The starting design is an 80-residue minibinder that sits against a PTS EIIA type-2 domain-containing protein from Candidatus Wallbacteria. Its first helix supplies most of the interface, and the end of its second helix and the following loop supply the rest. All structures and binding effects described here are computed, not measured.

Target sequence: MPSIAQLLNPSLVALNVRAAEKNGAISFLCDLISQNNKCDPEPLYTTIMNRESLQSTAVGHGVAIPHARCDVTDFIVAAAVSEKGMDFSSIDKQPVNLVFLIISPKNETSRYLQMLSQIAALLSSEKNRQELISAKTPEEFIEIVKRNERR

Starting binder sequence: NLDKEAKYLLRYLIVRAERRGDPGEDGEKKAIEAIIKGIKEFAEFFENKEELIERALEFLKELFGEEEVEEAEEKLKEEQ

Modelled complex:
């Protein structure tokens, strides 16, 4: 199973995202995935937004982990950083600076939970969040993930 | 068995629930209730959903205490 850092590549990491709220941020990330994976972004966007409408995936401390199970063959992870922050309707009412979007194949439930757990653990550290938000290049962002994702 | 899946799910749900916590006992009770709801939500992805729920609740009791988790379970039943 590829690690979080191996699933990310520089074209799937967006620094300085200008989206003001979750719809725009998720749409932007789906477009990145479409360009990188040569796929239609609309089913990805629709499925993720349907899941988000049930309960916001903004988990506090400036982090959101939008996620869905889609008709894909492999896991896809994309990330976005906004220094200003985005409105994800977080229950703690804090803006979201860091978004990890996860798309899972439908028949990979155990690995789906493992991926959610690994990203949540990575982002539970204030040090990790601060380093990721401050990354200057997608390559630096991915190196921070690689260095800290252990397990 | 579903031990590793339950532990993965709990780690995610605990992080998800932390933003609900006001300081003190009421925050912890609300967090435990939210985690239990999340266990049931994600259990729907499993054919063995009763086993996932059982394993996840066992681990949750180890983390937060049996009495606290049972109190939250009873409160959620009363809200139905």
């Amino acid at each position: 199973m590829p690690s979080i850092a191996q699933l990310l590549n520089p074209s799937l990491v967006a620094l300085n995202v200008r989206a003001a709220e979750k719809n725009g941020a998720i749409s932007f990330l789906c477009d990145l995935i479409s360009q990188n994976n040569k796929c239609d972004p609309e089913p990805l966007y629709t499925t993720i937004m349907n899941r988000e409408s049930l309960q916001s995936t903004a988990v506090g401390h400036g982090v959101a982990i939008p996620h869905a199970r889609c008709d894909v063959t492999d896991f896809i992870v994309a990330a976005a950083v906004s220094e200003k922050g985005m409105d994800f309707s977080s229950i703690d009412k804090q803006p979201v600076n860091l978004v990890f979007l996860i798309i899972s194949p439908k028949n990979e439930t155990s690995r789906y939970l493992q991926m959610l757990s690994q990203i949540a653990a990575l982002l539970s550290s204030e040090k990790n969040r601060q380093e990721l938000i401050s990354a200057k290049t997608p390559e630096e962002f991915i190196e921070i993930v690689k260095r800290n994702e252990r397990r | 068995n579903l031990d590793k899946e339950a532990k993965y799910l709990l780690r995610y749900l605990i992080v998800r629930a932390e933003r609900r916590g006001d300081p003190g006992e009421d925050g912890e009770k609300k967090a435990i209730e939210a985690i239990i709801k999340g266990i049931k939500e994600f259990a729907e992805f499993f054919e063995n959903k009763e086993e996932l729920i059982e394993r996840a609740l066992e681990f949750l009791k180890e983390l937060f205490g049996e009495e606290e988790v049972e109190e939250a379970e009873e409160k959620l039943k009363e809200e139905q």

Along helix 1, binder residues E5, Y8, L9, R11, Y12 and V15 follow a helical stretch of the target from S110 to A121. Binder R16 and R19 reach the target loop around V59, with R16 lying near the like charge of target R51. From helix 2, binder E41 forms a salt bridge with that arginine, while binder F42, F45 and F46 together cover target R69, T109, Y112, L113 and L116. This design serves as the first working design.

Trial 1, E5H, is predicted to destabilize the complex. Binder E5 rests against target S110 and hydrogen-bonds to it, whereas the histidine variant cannot be placed reliably. Losing that bond may contribute, but there are no dependable new contacts to compare. The working design keeps E5.

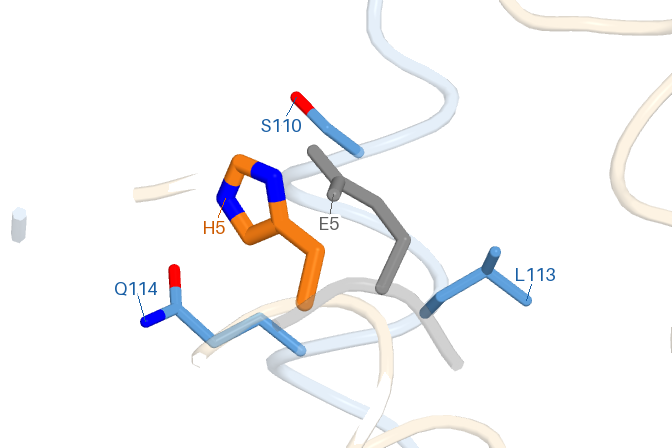
Binder edit E5H is shown with target S110, L113 and Q114, with the old side chain in gray, the new one in orange and target residues in blue. The close-ups each come from a single predicted structure, whose polar contacts are dashed; the text counts only contacts that most of the models share.

In trial 2, R19M/E25A is predicted to stabilize the complex. Binder R19 hydrogen-bonds to the backbone of target A58 and touches A58, V59, G60 and I91. M19 keeps the contact with V59, reaches target H61, V63 and S124, and makes a backbone hydrogen bond with H61. Its flexible, uncharged side chain plausibly suits this partly nonpolar site. Contacts also shift along helix 1, where binder Y12 gains target S117 and A120 and binder R11 loses target A121. Binder position 25, in a loop, has no lasting contact in either form, so M19 is the likelier cause, although the edits are not tested separately. Both are carried forward.

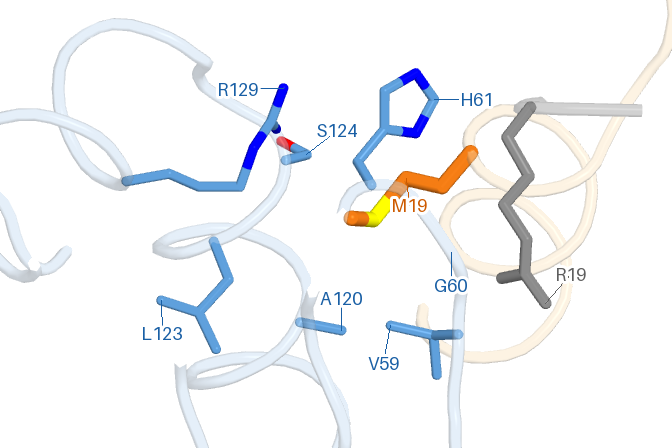
R19M, with the old binder laid onto the new pose, is shown among target V59, G60, H61, A120, L123, S124 and R129.

Trial 3 makes the edit F46M, and the predicted complex is more stable. In the loop after helix 2, binder F46 lies against target T109 and L113. Methionine retains both and adds target Y112, perhaps because an unbranched chain follows this surface more closely than a rigid ring. Binder E5 also gains contact with target T109, and binder F45 with target L54. M46 joins the working design.

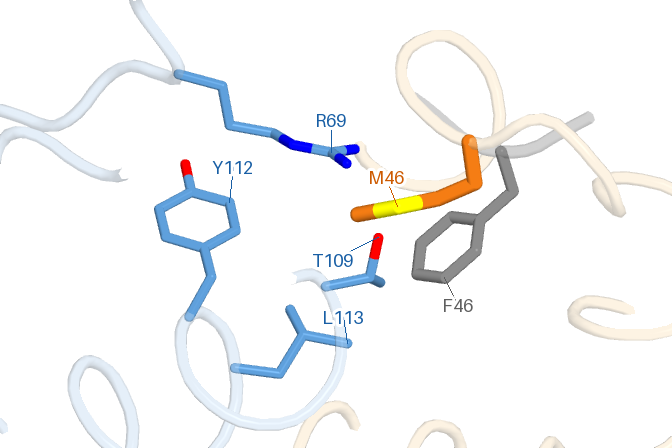
F46M is shown beside target R69, T109, Y112 and L113.

Trial 4, A34S, leaves predicted stability about the same. Neither alanine nor serine at this helix 2 position touches the target consistently, so the added hydroxyl has no evident partner there. The edit is not kept.

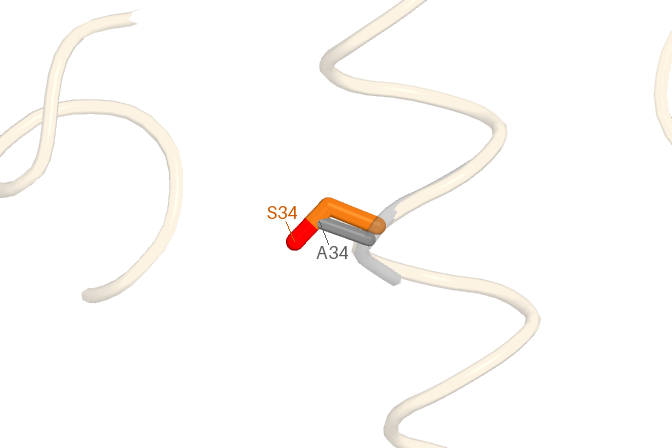
A34S is shown with no target residue close enough to draw.

V15I, in trial 5, is predicted to stabilize the complex. Binder V15 in helix 1 touches target A120, and isoleucine extends that contact to A121. These small alanines probably leave room for the extra carbon, allowing more nonpolar surface to be buried. Although binder F45 loses its contact with target L54, I15 is carried forward.

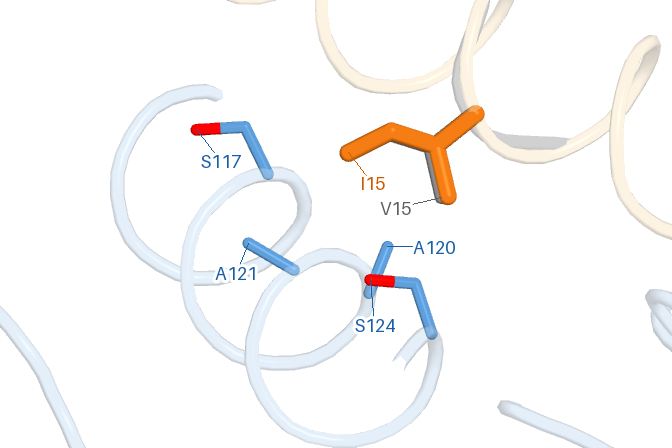
V15I appears with target S117, A120, A121 and S124.

Trial 6 introduces F42E, which is predicted to stabilize the complex. Binder F42 in helix 2 lies against target H67, L113 and L116. Glutamate gives up the leucines but stays against H67, hydrogen-bonds to it and forms a salt bridge with target R51. Binder E41 loses its own bridge to R51, while binder E47 gains one to target R69 and binder F45 regains target L54. A site that accommodates an aromatic ring thus seems better served by a carboxylate that pairs with its polar residues. The working design takes E42.

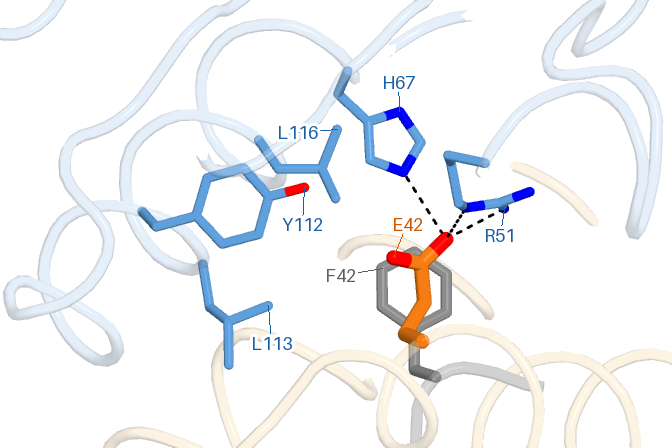
F42E is shown among target R51, H67, Y112, L113 and L116.

In trial 7, E5W/E47Q is predicted to destabilize the complex. Tryptophan at binder position 5 touches target T109, S110 and L113, just as glutamate does, so its bulk brings no new partner. In the binder loop, Q47 only grazes target R69, with which E47 forms a salt bridge. The lost charge pair is a plausible cause, but a cost from the tryptophan cannot be excluded. Neither edit is retained.

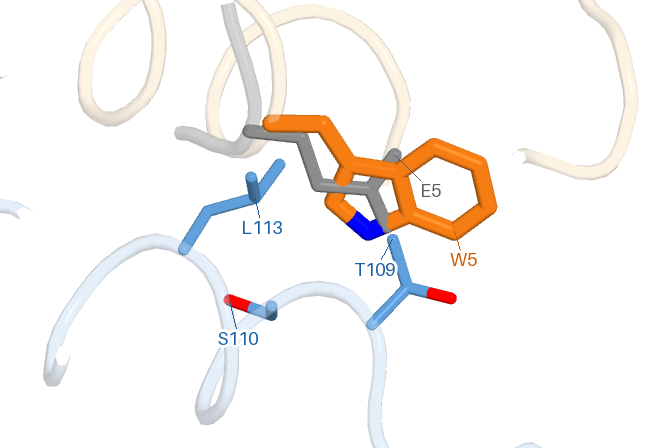
E5W is shown next to target T109, S110 and L113.

Trial 8, E42T, is predicted to destabilize the complex strongly. The salt bridge from binder E42 to target R51 and the hydrogen bond to target H67 both disappear, leaving threonine in only marginal contact with target R51, L113 and L116. The backbone hydrogen bond between binder F45 and target R69 is lost as well. Short and neutral, threonine apparently offers neither the charge pairing of glutamate nor the broad nonpolar surface of phenylalanine. E42 stays.

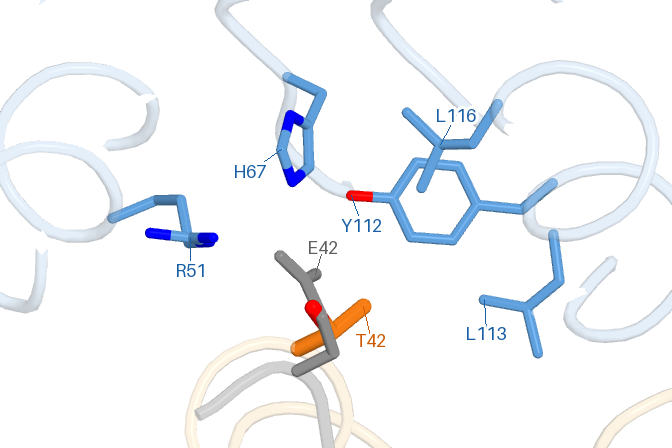
E42T appears with target R51, H67, Y112, L113 and L116.

Trial 9 applies R20L/E41A, and the prediction is a more stable complex. In the working design, binder R20 in helix 1 touches target V59 and hydrogen-bonds to the backbone of S56 and A58. Leucine trades those bonds for wider contact across target V59, G60, I91 and D92. In helix 2, binder E41 touches target L54 and Q55, and alanine keeps only L54. Meanwhile, binder Y12 moves from target S117 and A120 to V59 and H67, and binder R16 settles against target Q55, no longer close to the positive charge of R51. Nonpolar burial and reduced repulsion may both help, but the gain cannot be assigned to either edit alone. Both enter the working design.

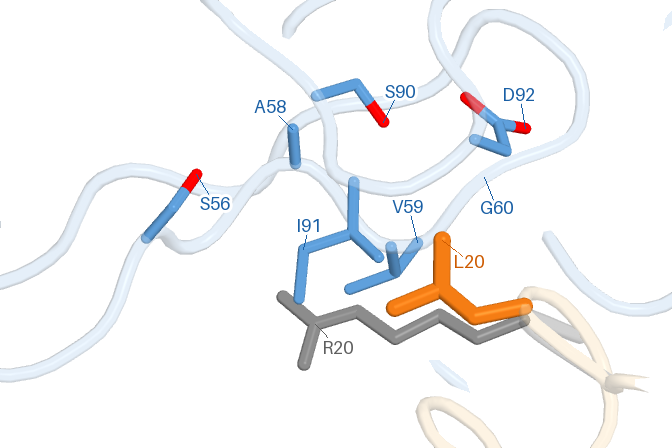
R20L is shown with target S56, A58, V59, G60, S90, I91 and D92.

With I36V in trial 10, predicted stability is essentially unchanged. Neither side chain at this helix 2 position has a persistent target contact. A hydrogen bond appears between binder Y8 and target Q114 without evident benefit, and I36 remains.

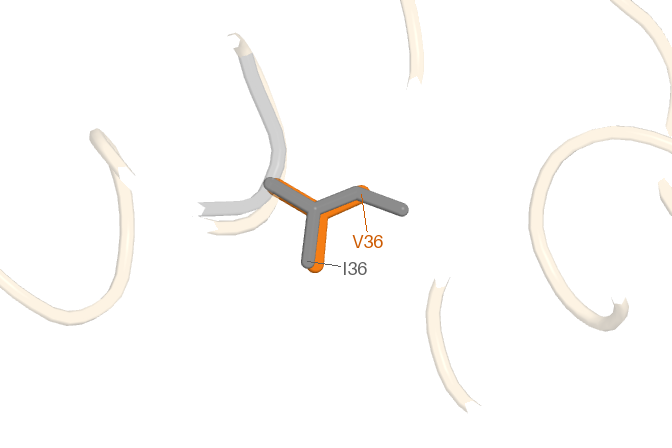
I36V is shown without target residues, as none lies near enough.

Trial 11, N48M, is predicted to destabilize the complex. This binder loop position does not engage the target steadily with either side chain, so direct contacts do not explain the result. The effect may pass through its neighbors: binder F45 loses target N50 and its backbone hydrogen bond with R69 while gaining T47 and A68, and binder M46 loses target T109. The working design keeps N48.

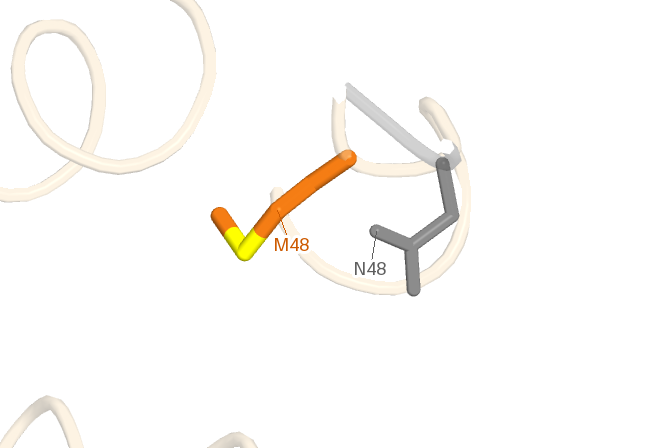
N48M is shown with no target residue within drawing range.

In trial 12, G27N has no appreciable effect on predicted stability. Asparagine adds a polar side chain early in binder helix 2 but, like glycine, makes no sustained contact with the target. G27 is retained.

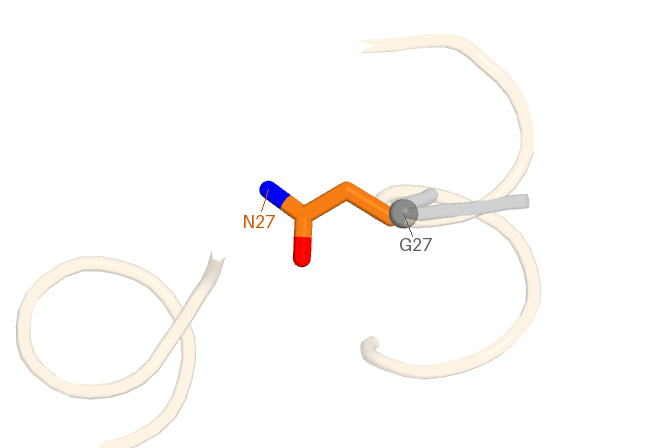
G27N appears with no target residue near enough to include.

Trial 13 tests P23A, which is predicted neither to stabilize nor to destabilize the complex. Replacing proline generally loosens a backbone, but this binder loop position has no regular target partner before or after the edit. P23 stays in place.

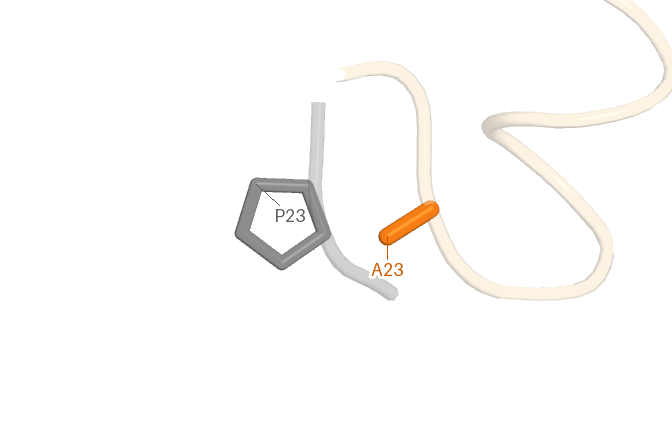
P23A is shown, with the target too distant to be drawn.

F45E, in trial 14, gives a complex of about the same predicted stability. Binder F45, at the end of helix 2, rests against target N50, R51 and L54. Glutamate loses these contacts but preserves the backbone hydrogen bond with target R69. Either the ring contributes little, or a negative charge near the target's arginines offsets its loss, although no new salt bridge appears. The edit is not adopted.

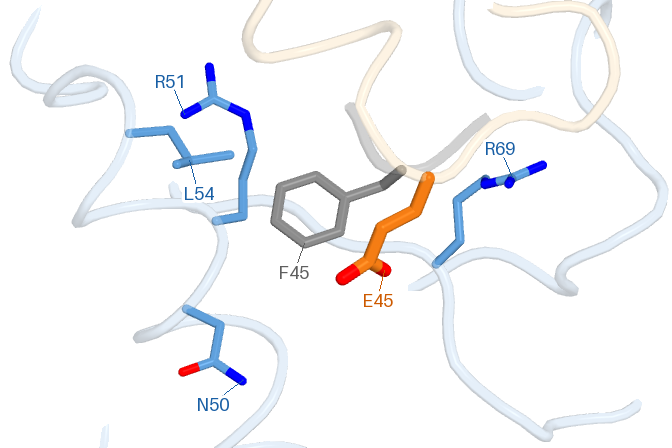
F45E is shown beside target N50, R51, L54 and R69.

Trial 15 repeats A34S on the current working design, with no clear change in predicted stability. Binder A34 now makes a backbone hydrogen bond with target Q55, and serine makes the same one. A main-chain interaction needs no particular side chain, which may explain the tolerance. A34 is kept.

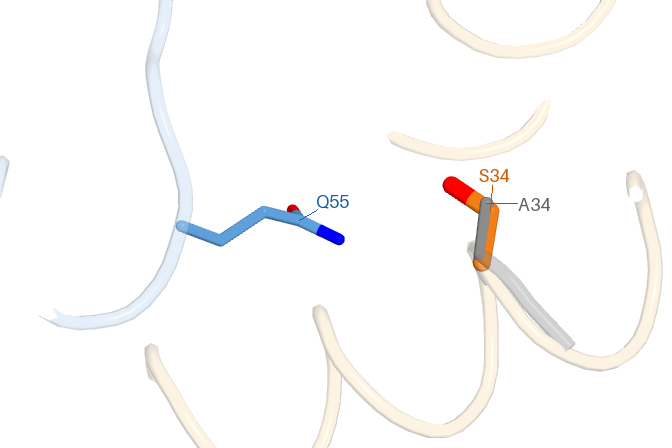
A34S is shown next to target Q55.

In trial 16, E5M/F45E leaves the predicted complex about as stable as before. Binder M5 touches the same target residues as E5, namely T109, S110 and L113. Binder E45 again sheds the ring's contacts and keeps the backbone bond with target R69. Since F45E alone is neutral, methionine at position 5 is probably close to neutral too. Neither edit is carried forward.

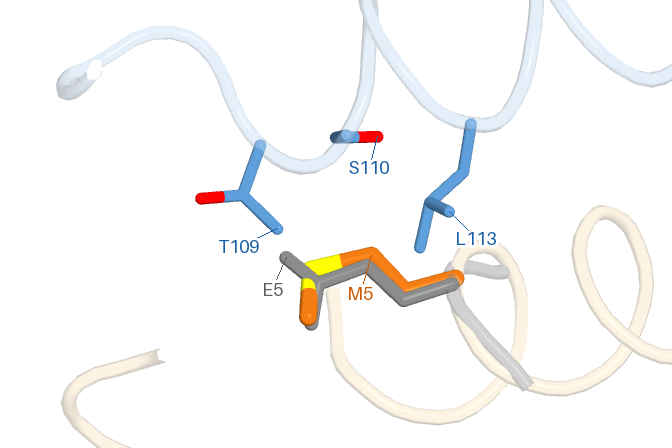
E5M appears with target T109, S110 and L113.

Trial 17, A34S/F45E, makes little difference to predicted stability. The backbone hydrogen bonds from binder positions 34 and 45 to target Q55 and R69, respectively, persist. The ring's contacts with target N50, R51 and L54 are lost, and binder Y8 gains target S117. These individually neutral edits show no benefit in combination, and the working design is unchanged.

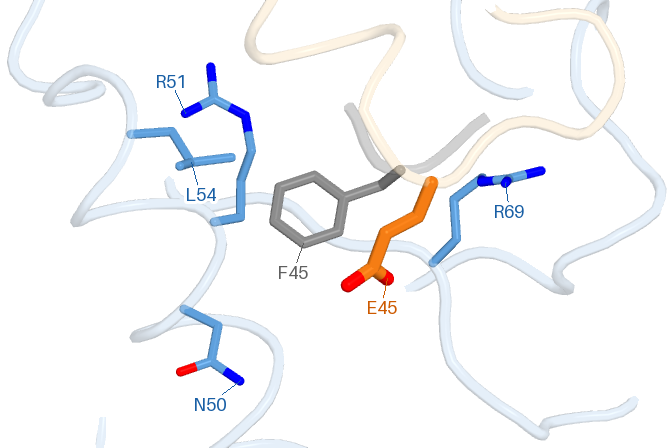
F45E is shown with target N50, R51, L54 and R69.

The best design overall is the one reached in trial 9, which carries V15I/R19M/R20L/E25A/E41A/F42E/F46M. Its complex is predicted to be far more stable than that of the starting design, and its interface is modelled with confidence.

Final binder sequence: NLDKEAKYLLRYLIIRAEMLGDPGADGEKKAIEAIIKGIKAEAEFMENKEELIERALEFLKELFGEEEVEEAEEKLKEEQ

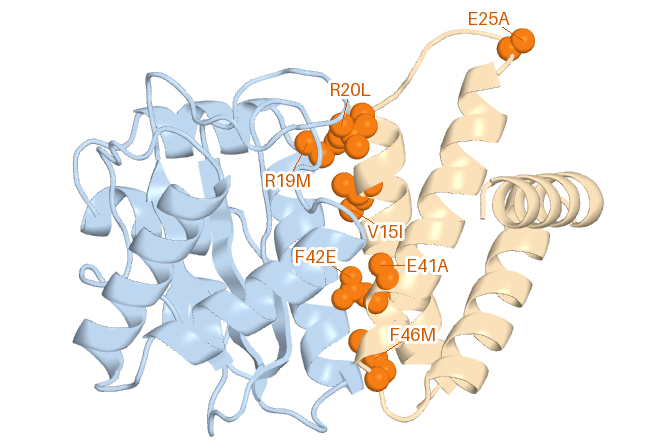
The whole final complex is shown with the target in pale blue, the binder in pale orange and the side chains that differ from the start as orange spheres.

Against this target, the predictions favor a binder helix that presents nonpolar and aromatic side chains to both the helical stretch from T109 to S124 and the loop around V59. Binder Y8 and L9 cover target L113, and binder Y12 spans target V59, H67 and L116, although these positions are not varied. At binder position 15, isoleucine is preferred to valine against target A120 and A121. Methionine at 19 and leucine at 20 are favored over arginines beside the target loop, with the caveat that each arrives with a second edit.

In helix 2 and the following loop, the clearest predicted preference is for glutamate at binder position 42, paired with target R51 and H67. Methionine is preferred to phenylalanine at 46, against target T109, Y112 and L113, and an acidic residue at 47 probably helps by pairing with target R69. Binder position 45 accepts phenylalanine or glutamate, both of which keep its backbone bond with R69. The predictions argue against threonine at 42 above all, and also against histidine at 5, methionine at 48 and the combination E5W/E47Q, while the edits tried at binder positions 23, 27, 34 and 36 offer no expected gain.